# An antibody Fv against an archaeal DNA polymerase subunit beta

The starting design was an Fv modelled against DNA polymerase subunit beta from a Candidatus Bathyarchaeota archaeon, possibly a single domain of that protein.

Target: MSKLVRDWRFWCEAIAKAAGEILGSCRVYVFGSVVKGRVTGGSDVDVLIVANQLPRNFRVRGKLKADIEEAANLPLYHPFEIHLATGKEVEENPIYREAVNSGVALPVRKVEK

Starting Fv: VH: EVQLVESGGGLVQPGGSLRLSCAASEFSIRSSSMSWVRQAPGKGLEWVSVIYPRGYTYYADSVKGRFTISRDNSKNTLYLQMNSLRAEDTGVYYCARNWLLTFDYWGQGTLVTVSS VL: DIQMTQSPSSLSASVGDRVTITCQASQDILKFLNWYQQKPGKAPKLLIFDASTLQTGVPSRFSASGSGTDFTFTISSLQPEDIATYYCHQSFEEPQTFGQGTRLEIK

The two are predicted to dock like this:
Amino acid sequence: MSKLVRDWRFWCEAIAKAAGEILGSCRVYVFGSVVKGRVTGGSDVDVLIVANQLPRNFRVRGKLKADIEEAANLPLYHPFEIHLATGKEVEENPIYREAVNSGVALPVRKVEK
Amino acid sequence: EVQLVESGGGLVQPGGSLRLSCAASEFSIRSSSMSWVRQAPGKGLEWVSVIYPRGYTYYADSVKGRFTISRDNSKNTLYLQMNSLRAEDTGVYYCARNWLLTFDYWGQGTLVTVSS
Amino acid sequence: DIQMTQSPSSLSASVGDRVTITCQASQDILKFLNWYQQKPGKAPKLLIFDASTLQTGVPSRFSASGSGTDFTFTISSLQPEDIATYYCHQSFEEPQTFGQGTRLEIK
Repeated sequence: MSKLVRDWRFWCEAIAKAAGEILGSCRVYVFGSVVKGRVTGGSDVDVLIVANQLPRNFRVRGKLKADIEEAANLPLYHPFEIHLATGKEVEENPIYREAVNSGVALPVRKVEK
Repeated sequence: EVQLVESGGGLVQPGGSLRLSCAASEFSIRSSSMSWVRQAPGKGLEWVSVIYPRGYTYYADSVKGRFTISRDNSKNTLYLQMNSLRAEDTGVYYCARNWLLTFDYWGQGTLVTVSS
Repeated sequence: DIQMTQSPSSLSASVGDRVTITCQASQDILKFLNWYQQKPGKAPKLLIFDASTLQTGVPSRFSASGSGTDFTFTISSLQPEDIATYYCHQSFEEPQTFGQGTRLEIK
């Protein structure tokens, strides 16, 4: 089991901090097998970041994900699957609805000077 | 503690223009979502506009094309440029910080009166 | 756009009474609903977010519940300082919208 997966709380909190700095106002949820204690050899740690407004352009959204990974100091290869979604996209996606309803909500730290 | 101080309100004729300012302290507006919310006399709250850290903006339909939200990160100040003002734009204008998909800090507001 | 409908529009109650205000969204908004208190002449103040979570420093007599389209806000034992207008607010999508407000008075 990857050291990153074992320490997922620490890394997901770093992702949440980075998301708050980059997106402003958002909520962050951890979901998937790691939260349920069903870690396997192919396990990912799924992180849902919910924000009011996100760019529609998939390349711009991909850059936002990359910026968040960089600000969280994640290595190039890591097991964290970062999902960006609006509230509407969450409502339309049963997996994201489950993450909001049953996932682990993380604190998003306020931005300071 | 976080403080938000609005200014620039006043009396203006229909069709006129006004620019509101909101000076922020104890946090950086560069990395925050910031909104304007207004309240007509004796009425409820109406969200007006938001600017996100990456510069995306959104407007209520009632102000689209007439109002422009902007910021000056070097002055840590949020602005609302209001053009083509109408009587229904009369109200108290609050700036507010977005946090956890809420409005967690509000200024005390600045009054805009649009009247002949 | 998502419409938020509050009931009642106004209400009078005695000190110590249990007060209930409801908010209905025109579509499913999950738990992305917040409650604000606005005292006369003041800016609104966040009381409750994420449908049911109390903001730091908010007295425990305030509570709320709900998800989807139907939400409830409760003051368990009304105090004189609770005279205010209360608003629900959806943060599910832009444009963000508020209920029309519920004005609460003491008998």

Numbering is sequential along each chain. Binder residues are marked VH or VL, and all others belong to the target.

CDR-H3 lay along S25, C26 and R27 and reached V108 through K110. CDR-H2 covered I22 through G24, Q53 and P55, with VH R54 forming a salt bridge to D67. The VL loops met R27, N52 and the helix around E91.

Nothing was measured in a lab: structures and outcomes alike came from a prediction model. Each mutant was built on the incumbent, the best design so far, and compared with it.

## CDR-H2 and the center of the interface

VH Y52K was read as a probable loss in predicted affinity. The tyrosine had packed against Q53, and the lysine kept that contact while adding a hydrogen bond to it. The contacts alone did not explain the loss, though a positive charge may be costly to bury here.

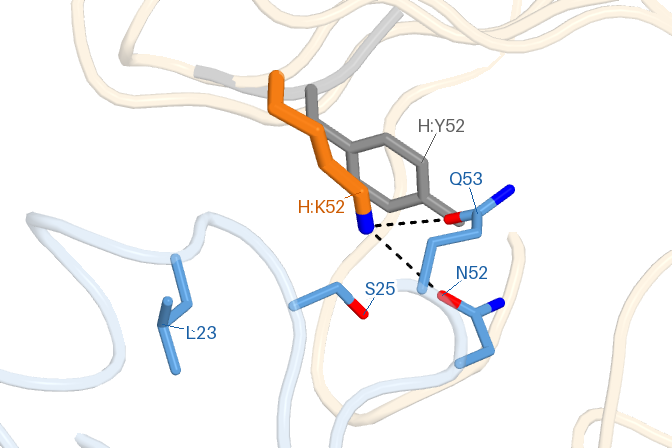
VH Y52K near target N52 and Q53, with the old side chain gray, the new one orange and target residues blue. Only one of the repeated predictions is pictured each time, with dashes for its possible hydrogen bonds; a bond that most other predictions lack is treated as absent in the text.

Given VL N34F, the model expected diminished binding. The asparagine had only grazed R27, and the phenylalanine made no lasting target contact. VL F32 and VL D50 stopped packing on R27, and VH L100 traded its backbone hydrogen bond to that residue for packing. The ring probably disturbed the arginine's surroundings, which a new hydrogen bond from VL S91 to N52 did not offset.

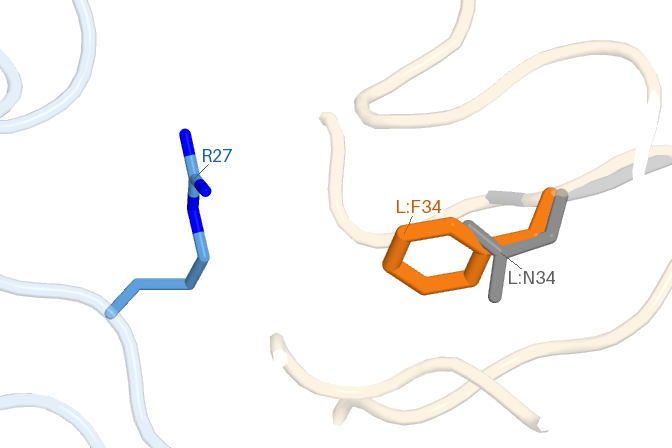
VL N34F beside target R27.

VH P53L sent predicted binding far below the incumbent's. The proline had rested against I22, L23 and G24, but the mutant could not be placed reliably. Proline's compact ring may both shape CDR-H2 and fit a space too tight for leucine.

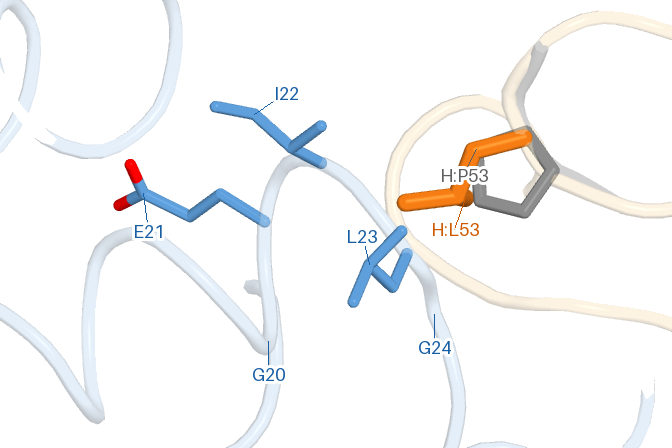
VH P53L overlaid on the incumbent's pose, with target G20 through G24.

VH N98D with VL E94D/Q96V registered as a large loss in predicted affinity. VL E94 had packed on N52 and Q53, while VH N98 and VL Q96 had brushed S25 and N52, respectively. No convincing complex emerged, and the loss could not be assigned to any one mutation.

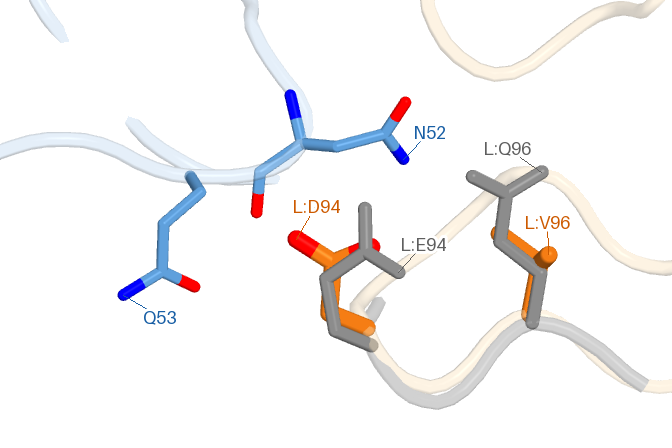
VL E94D/Q96V overlaid on the incumbent's pose, near target N52 and Q53.

With VH S33N/Y52F/T102G, the model expected greatly diminished binding. VH S33 had hydrogen-bonded to the backbone of L23 and S25, VH Y52 had leaned on Q53, and VH T102 had skimmed S25 and R27. The mutant's placement was uncertain. Crowding by asparagine, a missing tyrosine hydroxyl or a loop loosened by glycine could each have contributed, so the starting design remained the incumbent.

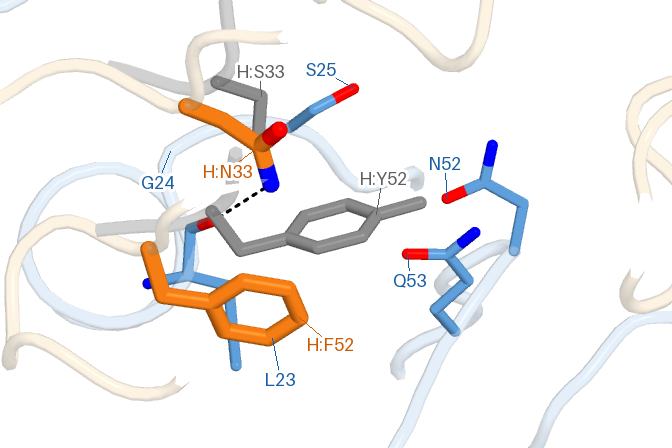
VH S33N/Y52F with target L23 through S25, N52 and Q53.

## The VH loops near the target's C-terminus

VH L100N moved predicted binding up and became the incumbent. The asparagine kept the backbone hydrogen bonds to S25 and R27 but gave up leucine's packing on V108. K110 shifted away from both the attraction of VH D104 and the repulsion of VH R97, gaining hydrogen bonds with VH S31 and VH S32 and packing with VH F27. VH S33 lost its bond to L23. A polar residue may suit a position that binds mainly through its backbone, or the benefit may have come from the rearrangement.

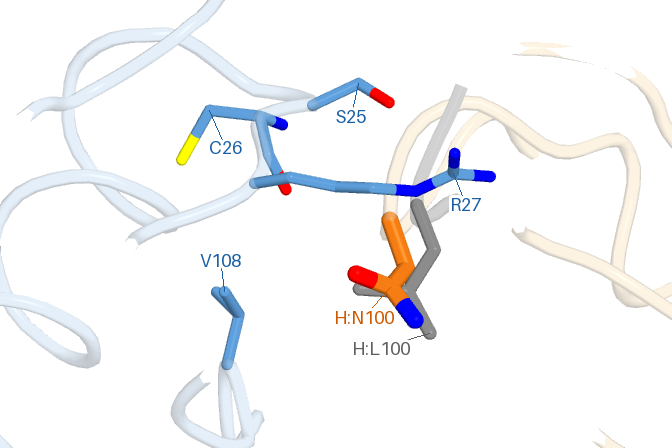
VH L100N with target S25 through R27 and V108.

VH F27N probably made no real difference to predicted affinity and was not kept. The ring's packing on K110 gave way to a glancing contact with K113. VH S32 lost its hydrogen bond to K110, while VH S33 gained a backbone bond with G24. These contacts with K110 appeared replaceable.

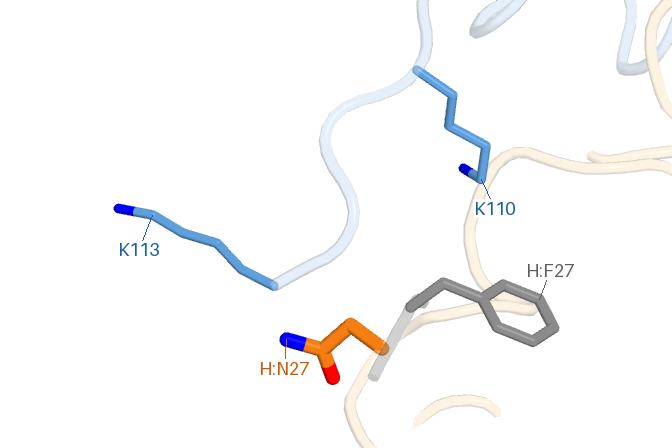
VH F27N near target K110 and K113.

## The VL loops

For VL F92W, the model expected weaker binding. Phenylalanine had packed on G87, K88 and E91. Tryptophan exchanged K88 for V90 and added a backbone hydrogen bond with G87, while VL L30 moved from V90 to V100. The larger ring may have displaced its neighbors, since even easing the repulsion between VL D28 and E91 brought no net benefit.

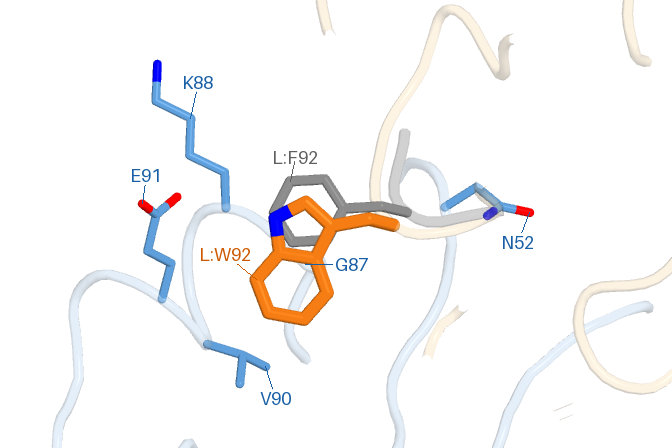
VL F92W with target N52, G87, K88, V90 and E91.

VL E94N put predicted binding above the incumbent's and was carried forward. Glutamate had packed on N52, whereas asparagine hydrogen-bonded to Q53. VH Y52 also gained a hydrogen bond to N52, and VL K31 one to the backbone of V100. A neutral amide can both donate and accept hydrogen bonds, which plausibly suited these target amides better than a carboxylate did.

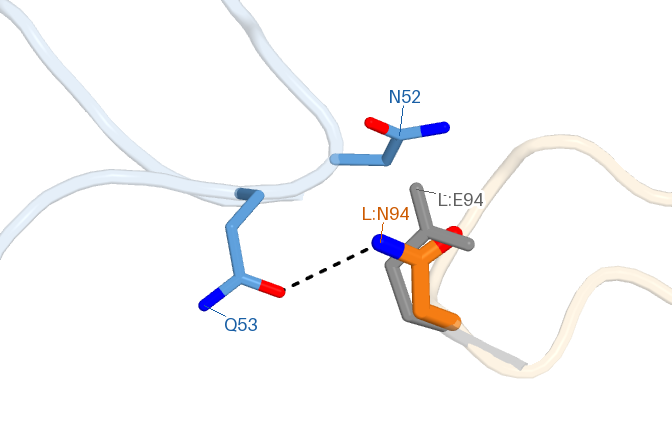
VL E94N beside target N52 and Q53.

VL F32A came out with probably no real change in predicted affinity and was set aside. The ring had covered R27, V50 and V100, none of which alanine held. VH N100 also lost its backbone bonds to S25 and R27, and VL K31 its packing on V100. New packing of VH Y56 on Q53 and P55 may have compensated, but the contacts did not fully explain the tolerance.

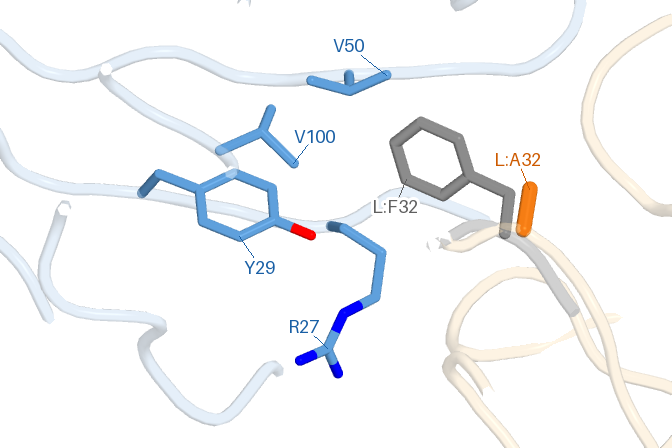
VL F32A with target R27, Y29, V50 and V100.

## Across both chains

Given VH I29L/W99D with VL F92L, the model expected essentially unaltered binding, and the incumbent stayed. VH W99 had spanned G20, E21, G24 and V108 through K110, with a hydrogen bond to the V108 backbone. Aspartate barely reached the target. VL L92 kept only the contact with G87, and neither residue at VH 29 engaged the target. CDR-H1 lost contacts with K110 and K113, while VH Y56 again settled on Q53 and P55. The broad aromatic contacts seemed dispensable, at least in this combination.

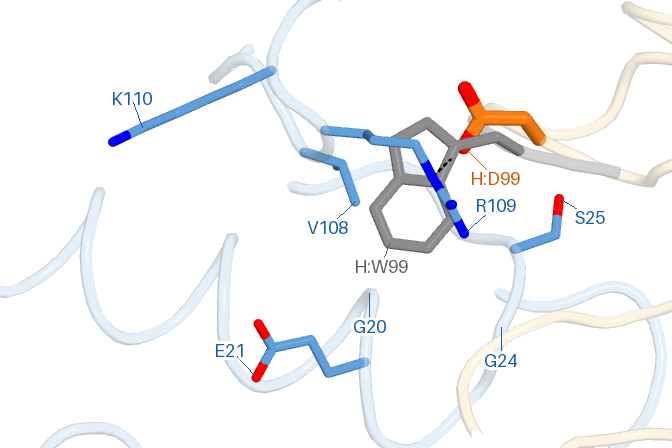
VH W99D with target G20, E21, G24, S25 and V108 through K110.

VH Y52Q with VL K31D/E93F raised predicted binding and took over as the incumbent. VH Q52 hydrogen-bonded to the Q53 backbone, replacing tyrosine's bond to N52 and its packing on Q53. VL K31 had contacted V100, whereas aspartate formed a salt bridge and a backbone hydrogen bond with R27. VL E93 had hardly met N52, but VL F93 made a backbone bond to it and packed on K88 and E91. CDR-H2 gained packing as CDR-H1 lost contacts. Better charge pairing and added nonpolar contact were both plausible causes, but no mutation was tested alone.

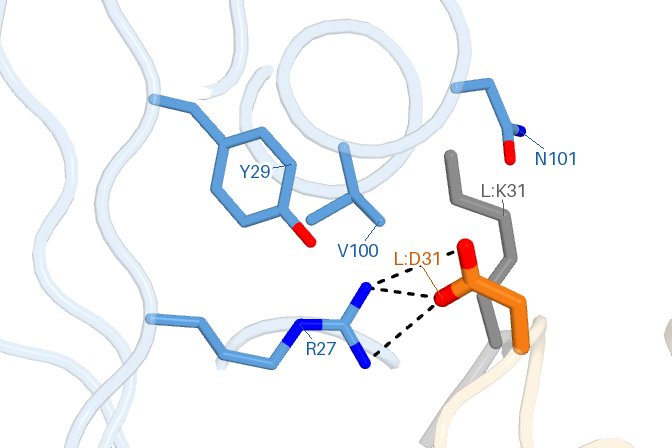
VL K31D with target R27, Y29, V100 and N101.

## CDR-H3, CDR-H2 and their neighbors

VH N98D, this time alone, probably left predicted affinity where it was and was not adopted. Asparagine had grazed G24 and S25. Aspartate packed on S25 and hydrogen-bonded to it, and VH S33 gained a bond to the S25 backbone. The cost of stripping water from a carboxylate may have cancelled these gains.

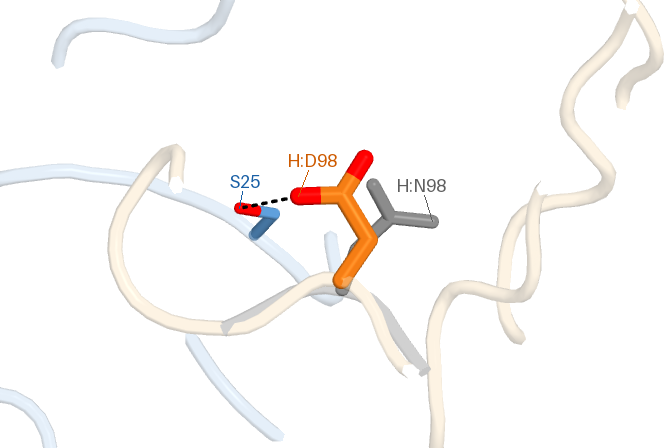
VH N98D beside target S25.

With VH R54K, the model expected much the same binding, so arginine stayed. Lysine kept the salt bridge to D67 and the packing on I22, dropping both the contact with L64 and the close approach to the like-charged K63. Either positive side chain apparently served.

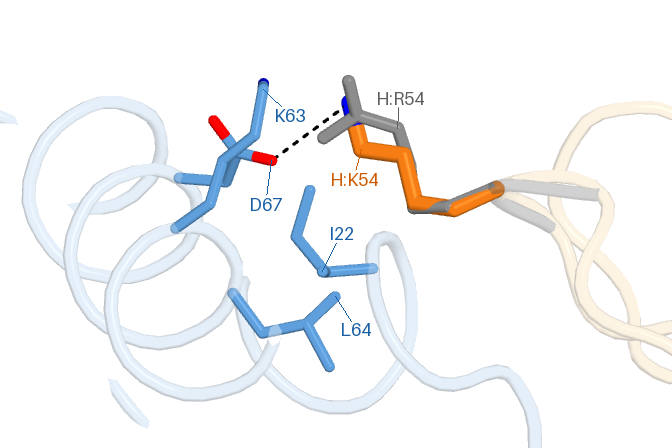
VH R54K with target I22, K63, L64 and D67.

VH Y58F left predicted binding flat and was not retained. Phenylalanine packed on Q53 and L54 as tyrosine had, and also reached P55. The hydroxyl seemed to contribute little.

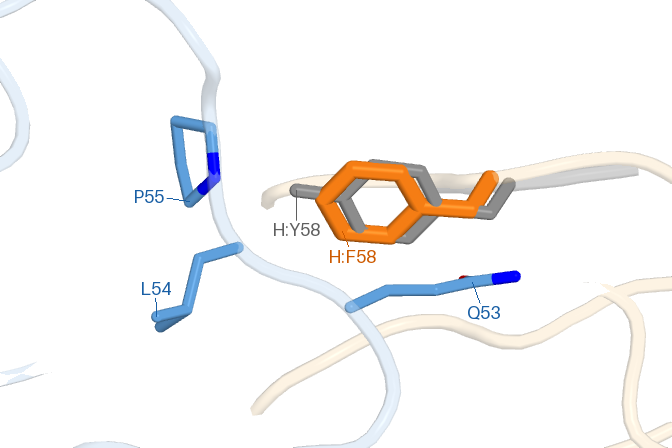
VH Y58F against target Q53, L54 and P55.

VH N98H/Y105F with VL F92L was judged a large loss in predicted affinity. VH N98 had lightly touched G24 and S25, VH Y105 had brushed K110, and VL F92 had packed on G87, V90 and E91. The model found no dependable arrangement for the mutant. VL F92L had been tolerated in another combination, which cast some suspicion on the VH mutations without isolating a cause.

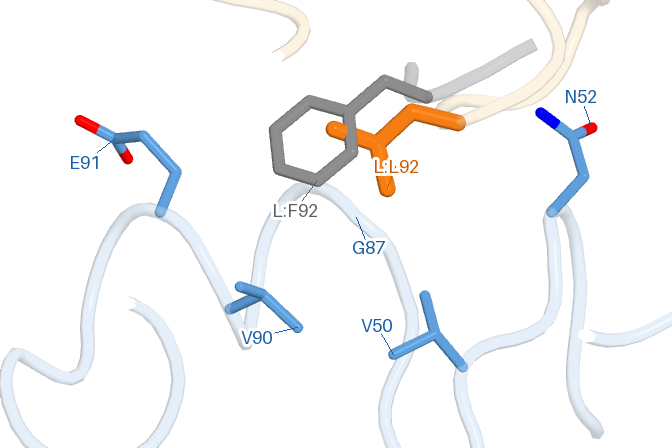
VL F92L overlaid on the incumbent's pose, with target V50, N52, G87, V90 and E91.

## The whole interface

The best design overall carried VH Y52Q/L100N and VL K31D/E93F/E94N. It had a confidently modelled interface and was predicted to bind far better than the start.

Final Fv: VH: EVQLVESGGGLVQPGGSLRLSCAASEFSIRSSSMSWVRQAPGKGLEWVSVIQPRGYTYYADSVKGRFTISRDNSKNTLYLQMNSLRAEDTGVYYCARNWNLTFDYWGQGTLVTVSS VL: DIQMTQSPSSLSASVGDRVTITCQASQDILDFLNWYQQKPGKAPKLLIFDASTLQTGVPSRFSASGSGTDFTFTISSLQPEDIATYYCHQSFFNPQTFGQGTRLEIK

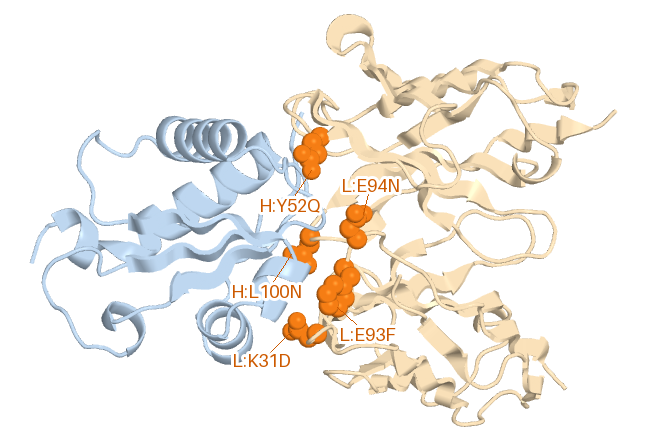
The final complex, with the target pale blue, the binder pale orange and side chains that differ from the start as orange spheres.

The predictions favored a binder that follows the target's I22 to R27 stretch closely, with proline at VH 53 and asparagine rather than leucine at VH 100. VH S33 and VH L101 also held this stretch, though neither was changed alone. Around N52 and Q53, they favored neutral amides: asparagine at VL 94 and, within a combination, glutamine at VH 52. That combination also supplied an acid at VL 31, joining VL D50 at R27, and a ring at VL 93 against K88 and E91.

Either arginine or lysine at VH 54 paired with D67, and either tyrosine or phenylalanine suited VH 58. The rings at VH 27, VH 99 and VL 32 mattered less than their contacts suggested. The predictions argued against lysine at VH 52, leucine at VH 53, phenylalanine at VL 34 and tryptophan at VL 92, and for caution with several simultaneous changes involving CDR-H3.